# Side-chain swaps in a minibinder against a Frisingicoccus response regulator

The surface covered by the binder, on a response regulator from Frisingicoccus sp., comprised two helical stretches and the loop between them. It combined exposed isoleucine, leucine and methionine side chains with several acidic groups. The 63-residue minibinder met it with its first and third helices.

Target sequence: MKILHLEDDVFKRKKIERILCSAGADHSVWVKNLEDGIICIEEAQNKSEPYDLIISDMYYPLKDGGRETEAGTMLLSILKDKGIDTPVIICSSARLRIPEAYECLWYSENSNWDRQLESLLRKIQEK

Starting binder sequence: SEEAREARRARRTRSLVAAIQALLENPAALPEIASGDYSPSERELIRRKHEMIRERQRERQRQ

This is the structural model for those sequences.
């Protein structure tokens, strides 16, 4: 399973990376900003090797060195405009409901986001 | 060549994201940004992101 992860927080990235590795996702790519994410997605599409899943925070920079903003909503909007159907999981410290996302996970000590992510990974792999 | 096409697509993506970043920093810049060399679909995308930014600003002002 080929996964792209958009995340600028190193600690959160490492926690999610451990879950991906334990689920057997051996082709994960991590980027820290929206621009690099879109470039990676388009390159994969054009090589006929599209990502199977995108995991994105809501709040991260648009460009390297930029101020953090609601890049996750911009990601979803850009993918929709480009006709890219790759499922996107939004994993955010804010409790969100976003119809365009495949699923929203609440990244909190008070939630089972990690078990929910594992379950979603198995469900996507079975397809 | 495929390398040249990839470079063109990457340049277009960087240009699009730069336009969105400029609108976040200065929403009044839309006329100058919209006059850039964009396709009709890219212009519409830039306009929609501008409206998203303006709506977020209005919501913050109300709180």
């Amino acid at each position: 399973m080929k996964i792209l992860h958009l995340e600028d927080d190193v600690f959160k990235r490492k926690k999610i990376e451990r879950i991906l590795c334990s689920a057997g996702a051996d082709h994960s790519v991590w980027v820290k900003n929206l621009e690099d994410g879109i470039i990676c997605i388009e390159e994969a599409q054009n090589k006929s090797e599209p990502y199977d899943l995108i995991i994105s925070d809501m709040y991260y920079p648009l460009k390297d060195g930029g101020r953090e903003t609601e890049a996750g909503t911009m990601l979803l909007s850009i993918l929709k405009d480009k006709g890219i159907d790759t499922p996107v999981i939004i994993c955010s410290s804010a409790r969100l409901r976003i119809p365009e996302a495949y699923e929203c996970l609440w990244y909190s000590e008070n939630s089972n986001w990690d078990r929910q992510l594992e379950s979603l990974l198995r469900k996507i792999q079975e397809k | 060549s495929e390398e040249a096409r990839e470079a063109r697509r990457a340049r277009r993506t960087r240009s699009l994201v730069a336009a969105i970043q400029a609108l976040l920093e200065n929403p009044a810049a839309l006329p100058e940004i919209a006059s850039g060399d964009y396709s009709p679909s890219e212009r519409e995308l830039i306009r929609r992101k501008h409206e998203m930014i303006r709506e977020r600003q209005r919501e913050r002002q109300r709180q």

All structures and binding outcomes described here were computed, not measured. Each design was made by swapping binder residues in the parent sequence, the best one found up to that point, and was compared with that parent.

## Contacts along both binder helices

The first design changed leucine 24 to phenylalanine, leucine 45 to tyrosine and arginine 56 to isoleucine. Leu24 had rested against target Thr69 and Met74, Leu45 had met target Ile78 and Asp81, and Arg56 had formed a salt bridge with target Glu70. Predicted binding was weaker, and the complex could not be modelled reliably. Aromatic bulk or the removal of a charge pair could have been responsible.

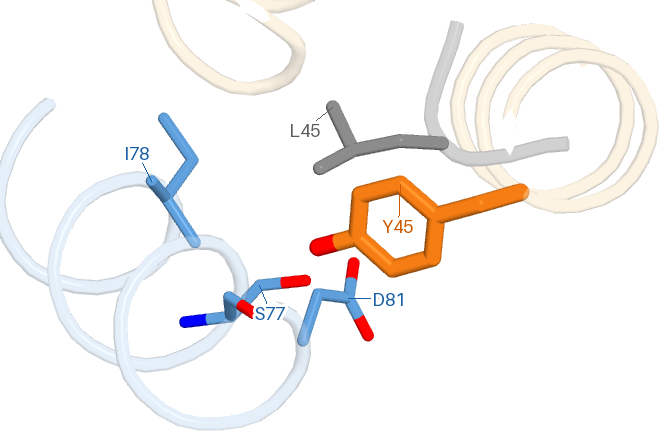
Leucine 45 to tyrosine, overlaid on the parent pose near target Ser77, Ile78 and Asp81, with the old side chain gray, the new one orange and target residues blue. In every panel, a dashed line is a polar contact in that particular model; the text follows the consensus of the predictions, so the two can differ.

The next design combined alanine 10 to glutamine, threonine 13 to serine and leucine 45 to glutamate. Ala10 had touched target Ile39, while Thr13 had contacted target Ile38 and Ile39 and hydrogen-bonded to Glu42. These swaps weakened predicted binding and left the pose uncertain. Each made a hydrophobic contact more polar, and Glu45 would also have brought a negative charge near target Asp81.

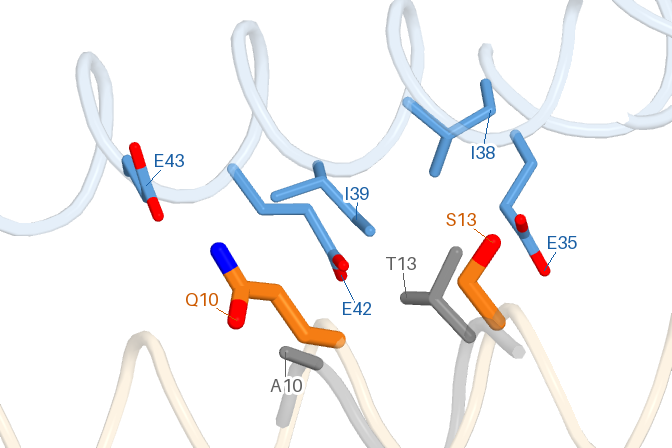
Threonine 13 to serine and alanine 10 to glutamine, overlaid on the parent pose near target Ile38, Ile39 and Glu42.

## The charged contacts of helix 3

Swapping arginine 48 to glutamate and arginine 56 to isoleucine altered the binder's salt-bridge partners for target Asp81 and Glu70, respectively. The result was weaker predicted binding, with no dependable pose. Neither replacement could pair with a carboxylate, and Glu48 may have repelled one.

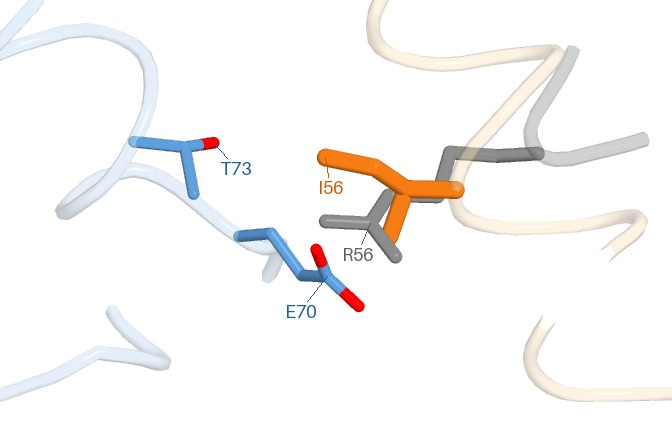
Arginine 56 to isoleucine, overlaid on the parent pose beside target Glu70 and Thr73.

The same bridging residues were then changed from arginine 48 to alanine and arginine 56 to valine. Predicted binding again fell, and the binder's placement was unresolved. Because no negative charge had been added, losing the arginines seemed costly in itself, although their separate contributions remained unknown.

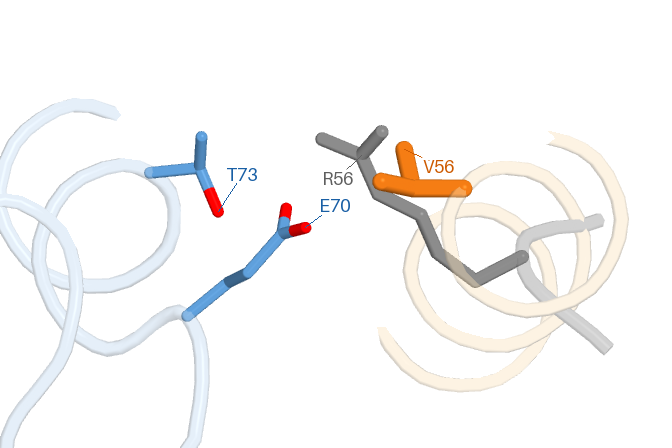
Arginine 56 to valine, overlaid on the parent pose beside target Glu70 and Thr73.

## The ends of the helix 1 contact

A single swap, arginine 9 to tyrosine, replaced the residue lying against target Asn46. It gave weaker predicted binding and no trustworthy arrangement of the chains. A rigid, neutral ring may have suited this polar, acidic edge less well than a long, flexible cation.

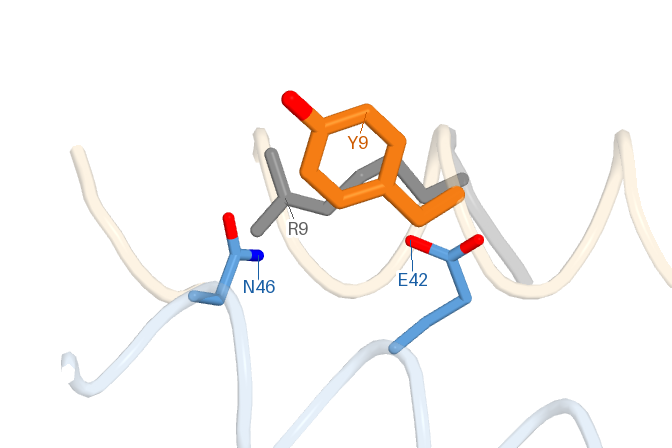
Arginine 9 to tyrosine, near target Glu42 and Asn46.

At the other end, leucine 24 to arginine changed the side chain touching target Thr69 and Met74. Predicted binding weakened, and the pose was again indeterminate. A long, charged residue was probably a poor match for this largely nonpolar spot.

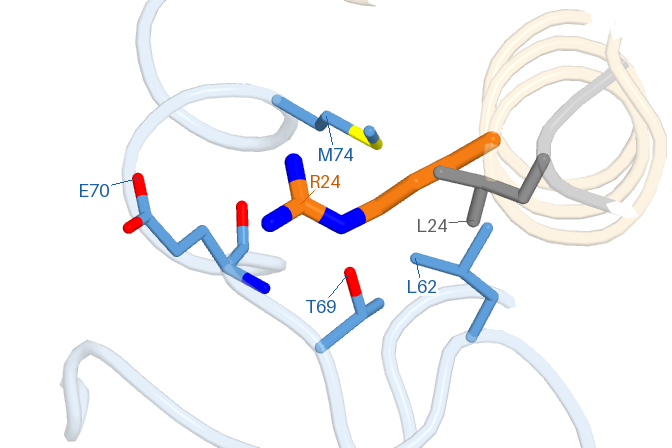
Leucine 24 to arginine, overlaid on the parent pose near target Leu62, Thr69, Glu70 and Met74.

## Around target Met74 and Leu62

Lysine 49 to methionine altered a helix 3 residue that had lain against target Met74 and hydrogen-bonded to Ser77. Predicted binding was much stronger, and this design became the parent sequence. Met49 kept the Met74 contact without the hydrogen bond. Methionine has a similar reach to lysine but no charge, so it likely avoided the cost of stripping water from an ammonium group beside a hydrophobic surface.

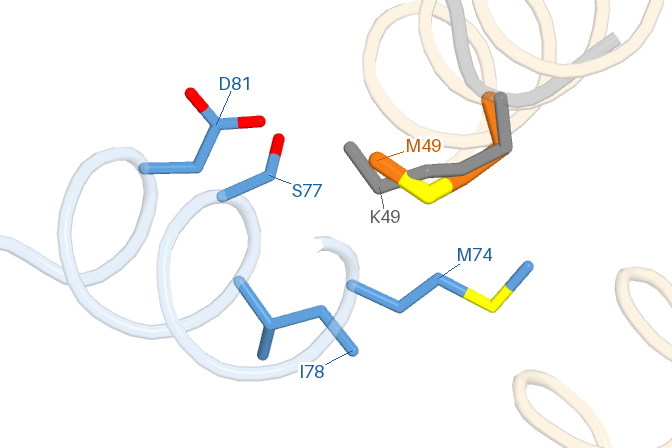
Lysine 49 to methionine, near target Met74, Ser77, Ile78 and Asp81.

The following design carried valine 17 to asparagine and leucine 24 to glycine. Val17 had contacted target Glu35, Leu62 and Lys63, and in this parent Leu24 had reached target Leu62 as well as Thr69 and Met74. Predicted binding became far weaker, with no reliable model of the complex. Both swaps removed hydrophobic surface, and glycine may also have destabilized the helix.

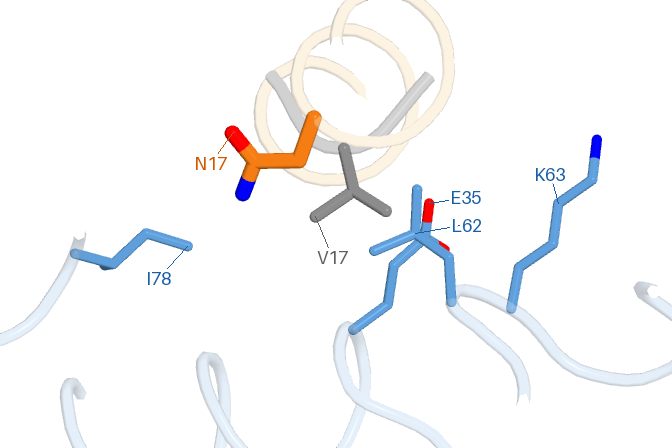
Valine 17 to asparagine, near target Glu35, Leu62, Lys63 and Ile78.

Glutamate 6 to alanine, valine 17 to methionine and glutamine 21 to isoleucine were tested together. On either side of Val17 along the helix, Glu6 had grazed target Lys47 and Gln21 had grazed target Leu62. A large weakening of predicted binding followed. Ala6 brushed target Glu43, Met17 met target Leu34 and Glu35, and Ile21 lay against target Leu62 and Lys63, while binder Leu24 lost target Thr69. These rearranged contacts did not readily explain so large a loss.

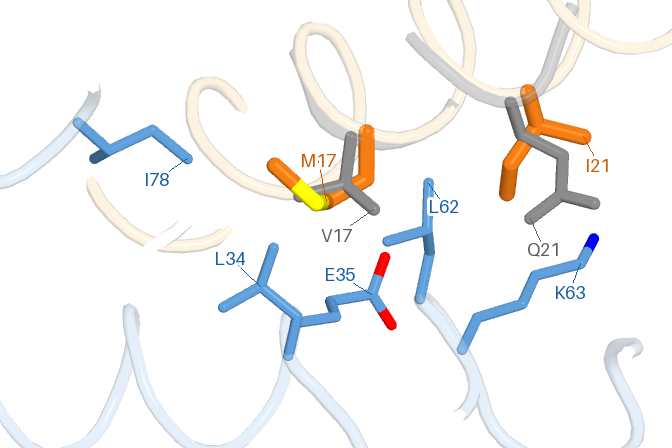
Valine 17 to methionine and glutamine 21 to isoleucine, near target Leu34, Glu35, Leu62 and Lys63.

Another design paired alanine 10 to valine, facing target Ile39, with leucine 24 to valine, facing target Leu62, Thr69 and Met74. Predicted binding was stronger, and both swaps entered the parent sequence. Val10 stayed against Ile39, whereas Val24 only skimmed the leucine's former partners. Binder Arg14 left target Ile39 and gained a salt bridge to Glu35. That bridge or fuller coverage of Ile39 may have helped, but neither swap was tested alone.

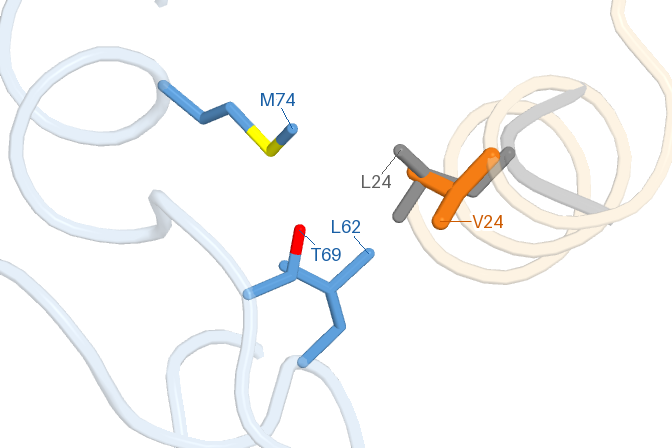
Leucine 24 to valine, near target Leu62, Thr69 and Met74.

## Partners of target Glu35 and Asp81

Arginine 14 to methionine, leucine 45 to phenylalanine and methionine 49 to phenylalanine came next. Arg14 had bridged to target Glu35, Leu45 had covered target Ser77, Ile78 and Asp81, and Met49 had touched target Met74 and Ser77. Predicted binding was much weaker, and no pose could be assigned with confidence. The design had given up a charge pair and may also have crowded helix 3 with rings.

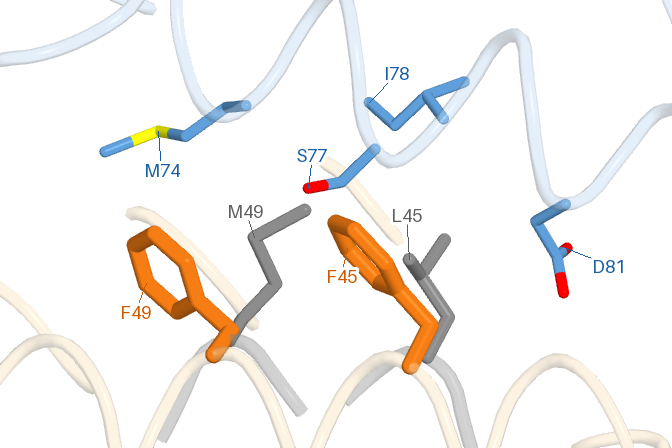
Leucine 45 to phenylalanine and methionine 49 to phenylalanine, near target Met74, Ser77, Ile78 and Asp81.

A further design comprised arginine 14 to isoleucine, serine 41 to histidine and isoleucine 53 to alanine. Unlike the bridging Arg14, Ser41 had only brushed target Asp81, and Ile53 had made no consistent target contact. Predicted binding weakened sharply, leaving the binder's position uncertain. Loss of the Glu35 bridge was a plausible cause, although trimming Ile53 could have disturbed the binder's own packing.

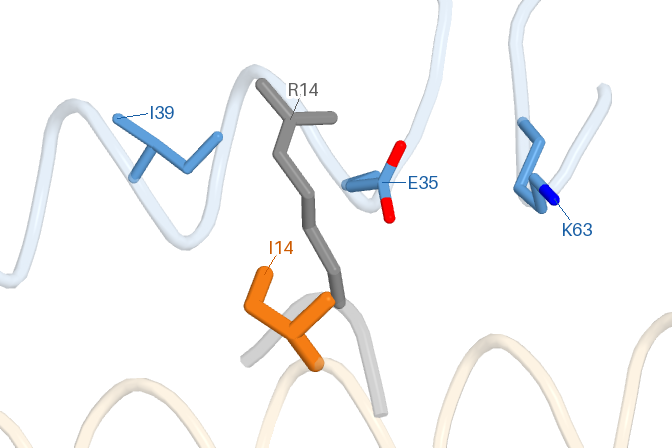
Arginine 14 to isoleucine, near target Glu35, Ile39 and Lys63.

Arginine 48 to asparagine and methionine 49 to tyrosine replaced the neighbors that had engaged target Asp81 and Met74, respectively. This pair produced weaker predicted binding. Asn48 made no lasting contact, and Tyr49 touched Met74 but not Ser77. Binder Met52 also lost target Met74, and Arg56 no longer lay against target Glu70, suggesting that helix 3 sat less closely.

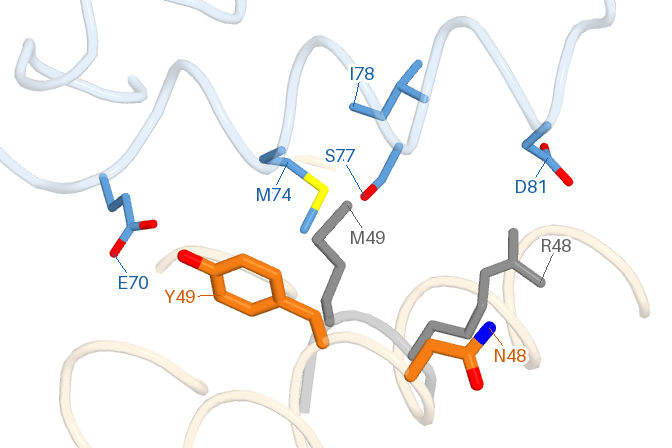
Methionine 49 to tyrosine and arginine 48 to asparagine, near target Met74, Ser77, Ile78 and Asp81.

Helix 3 was also varied with leucine 45 to phenylalanine, arginine 48 to glutamine and methionine 52 to serine. Leu45 and Arg48 had both met target Asp81, and Met52 had rested on target Thr73 and Met74. Predicted binding came out weaker. Phe45 retained the leucine's partners, but neither Gln48 nor Ser52 held contact with the target. The missing salt bridge and reduced coverage of Met74 were thus the likelier causes.

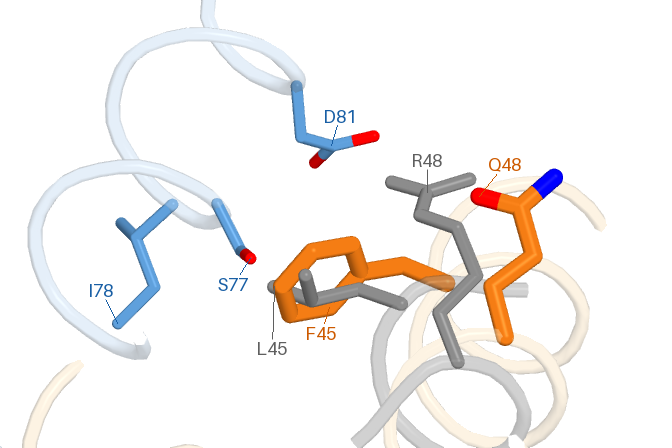
Leucine 45 to phenylalanine and arginine 48 to glutamine, near target Ser77, Ile78 and Asp81.

Methionine 49 to arginine, made alone, put a positive charge back at the position facing target Met74 and Ser77. The swap weakened predicted binding. Arg49 touched Met74 and hydrogen-bonded to target Thr73, and binder Leu45 gained contact with Met74. However, binder Arg48 lost its bridge to target Asp81, and Met52 lost both Thr73 and Met74. As with lysine, a hydrogen bond apparently did not compensate for a charge at this site.

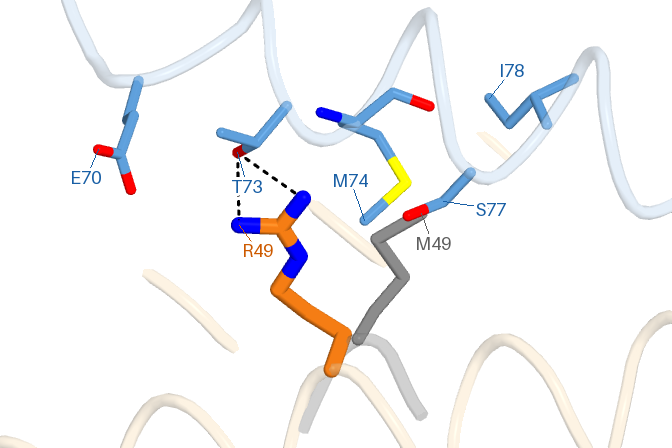
Methionine 49 to arginine, near target Thr73, Met74, Ser77 and Ile78.

## The target helix from Leu34 to Asn46

Arginine 9 to lysine and threonine 13 to alanine changed the residues that had met target Asn46 and the Ile38, Ile39 and Glu42 group, respectively. Predicted binding was far weaker. Lys9 only grazed Glu42 and Asn46, and Ala13 kept just Ile38. Binder Glu6 gained a hydrogen bond to target Asn46 and Arg14 regained target Ile39, but the Arg48 bridge to target Asp81 disappeared. Threonine's combination of methyl and hydroxyl groups may have been hard to replace, though the lysine could also have contributed.

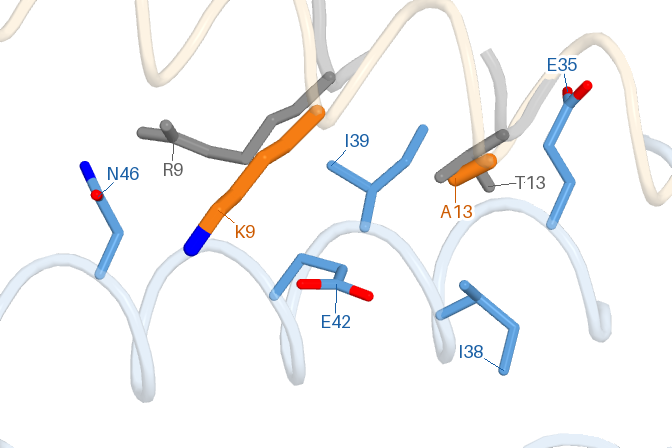
Threonine 13 to alanine and arginine 9 to lysine, near target Ile38, Ile39, Glu42 and Asn46.

Arginine 14 to asparagine was combined with glutamine 21 to tryptophan, replacing the partner of target Glu35 and a residue now resting on target Leu62. The outcome was much weaker predicted binding, without a credible pose. Asparagine could not form the salt bridge, and tryptophan may have been too bulky for the target loop.

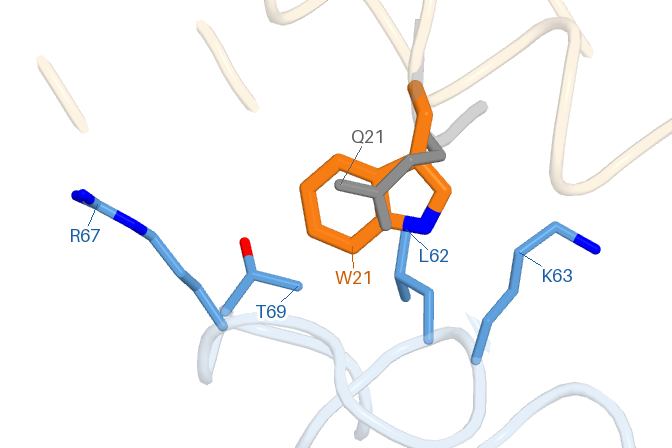
Glutamine 21 to tryptophan, overlaid on the parent pose near target Leu62, Lys63, Arg67 and Thr69.

Threonine 13 to lysine and arginine 56 to tyrosine altered the hydrogen-bond partner of target Glu42 and the salt-bridge partner of target Glu70. Here predicted binding was far weaker, and the complex was poorly defined. Lysine may have fitted badly against target Ile38 and Ile39, while tyrosine offered Glu70 no opposing charge.

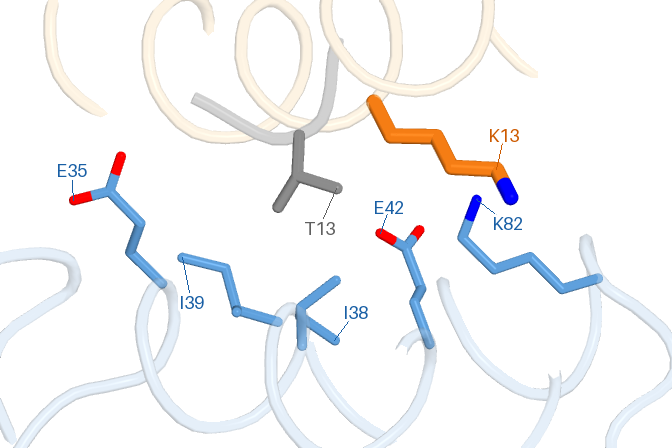
Threonine 13 to lysine, near target Glu35, Ile38, Ile39 and Glu42.

Valine 17 to phenylalanine, glutamate 44 to alanine and methionine 52 to isoleucine were introduced together. Val17 had touched target Glu35, Leu62 and Lys63, Glu44 had lacked a consistent partner, and Met52 had contacted target Thr73 and Met74. Predicted binding strengthened, and all three swaps were retained. Phe17 lay against target Leu34, Glu35 and Ile38, Ala44 remained without a partner, and Ile52 kept the methionine's contacts. Binder Arg14 added a salt bridge to target Asp36 and regained Ile39, Gln21 moved from target Leu62 to Lys63, and Leu45 left target Asp81. The ring may have filled space that Met17 had not, and removing Glu44 may have suited the acidic target, but no swap could be credited individually.

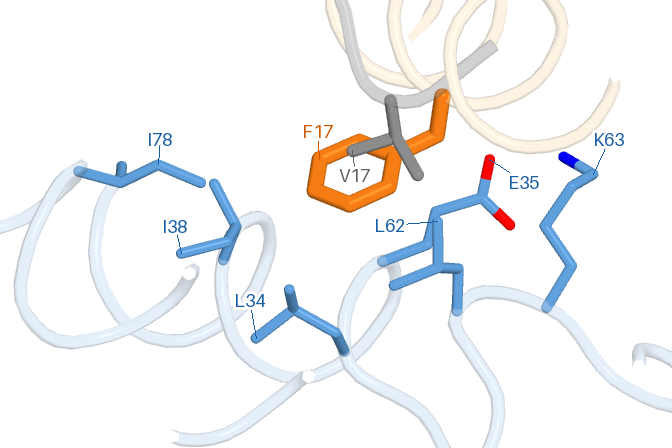
Valine 17 to phenylalanine, near target Leu34, Glu35, Ile38, Leu62 and Lys63.

## The interface as a whole

This last design was the best overall, with a confidently modelled interface and much stronger predicted binding than the start. It carried Val10, Phe17, Val24, Ala44, Met49 and Ile52.

Final binder sequence: SEEAREARRVRRTRSLFAAIQALVENPAALPEIASGDYSPSERALIRRMHEIIRERQRERQRQ

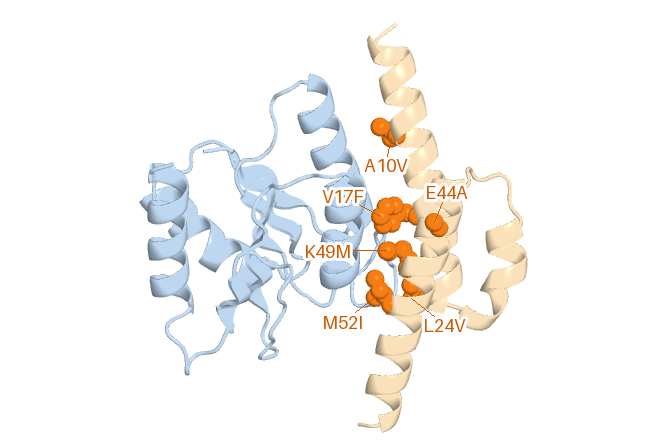
The final complex, with the target pale blue, the binder pale orange and side chains differing from the start shown as orange spheres.

The predictions favored hydrophobic contacts flanked by arginines. The clearest preference was for flexible, uncharged methionine at binder position 49, against target Met74 and Ile78, supported by Leu45 and Ile52. On helix 1, the favored combination placed Val10 against target Ile39, Phe17 against target Leu34 and Ile38, and a compact Val24 by the target loop. Binder Thr13 supplied both nonpolar contact and a hydrogen bond to target Glu42.

Around these, the predictions favored keeping binder Arg9 by target Asn46, Arg14 paired with target Glu35 and Asp36, Arg48 paired with target Asp81, and Arg56 near target Glu70, although that last contact was no longer a salt bridge in the final model. Every design replacing one of these arginines had weaker predicted binding, but only the Arg9 swap was tested alone. The changes most clearly to avoid were tyrosine at position 9 and positive charge at positions 24 and 49. Swaps tested in combination also argued, less directly, against aromatic rings at 45 and 49, polar residues at 17 and 52, and replacing Thr13.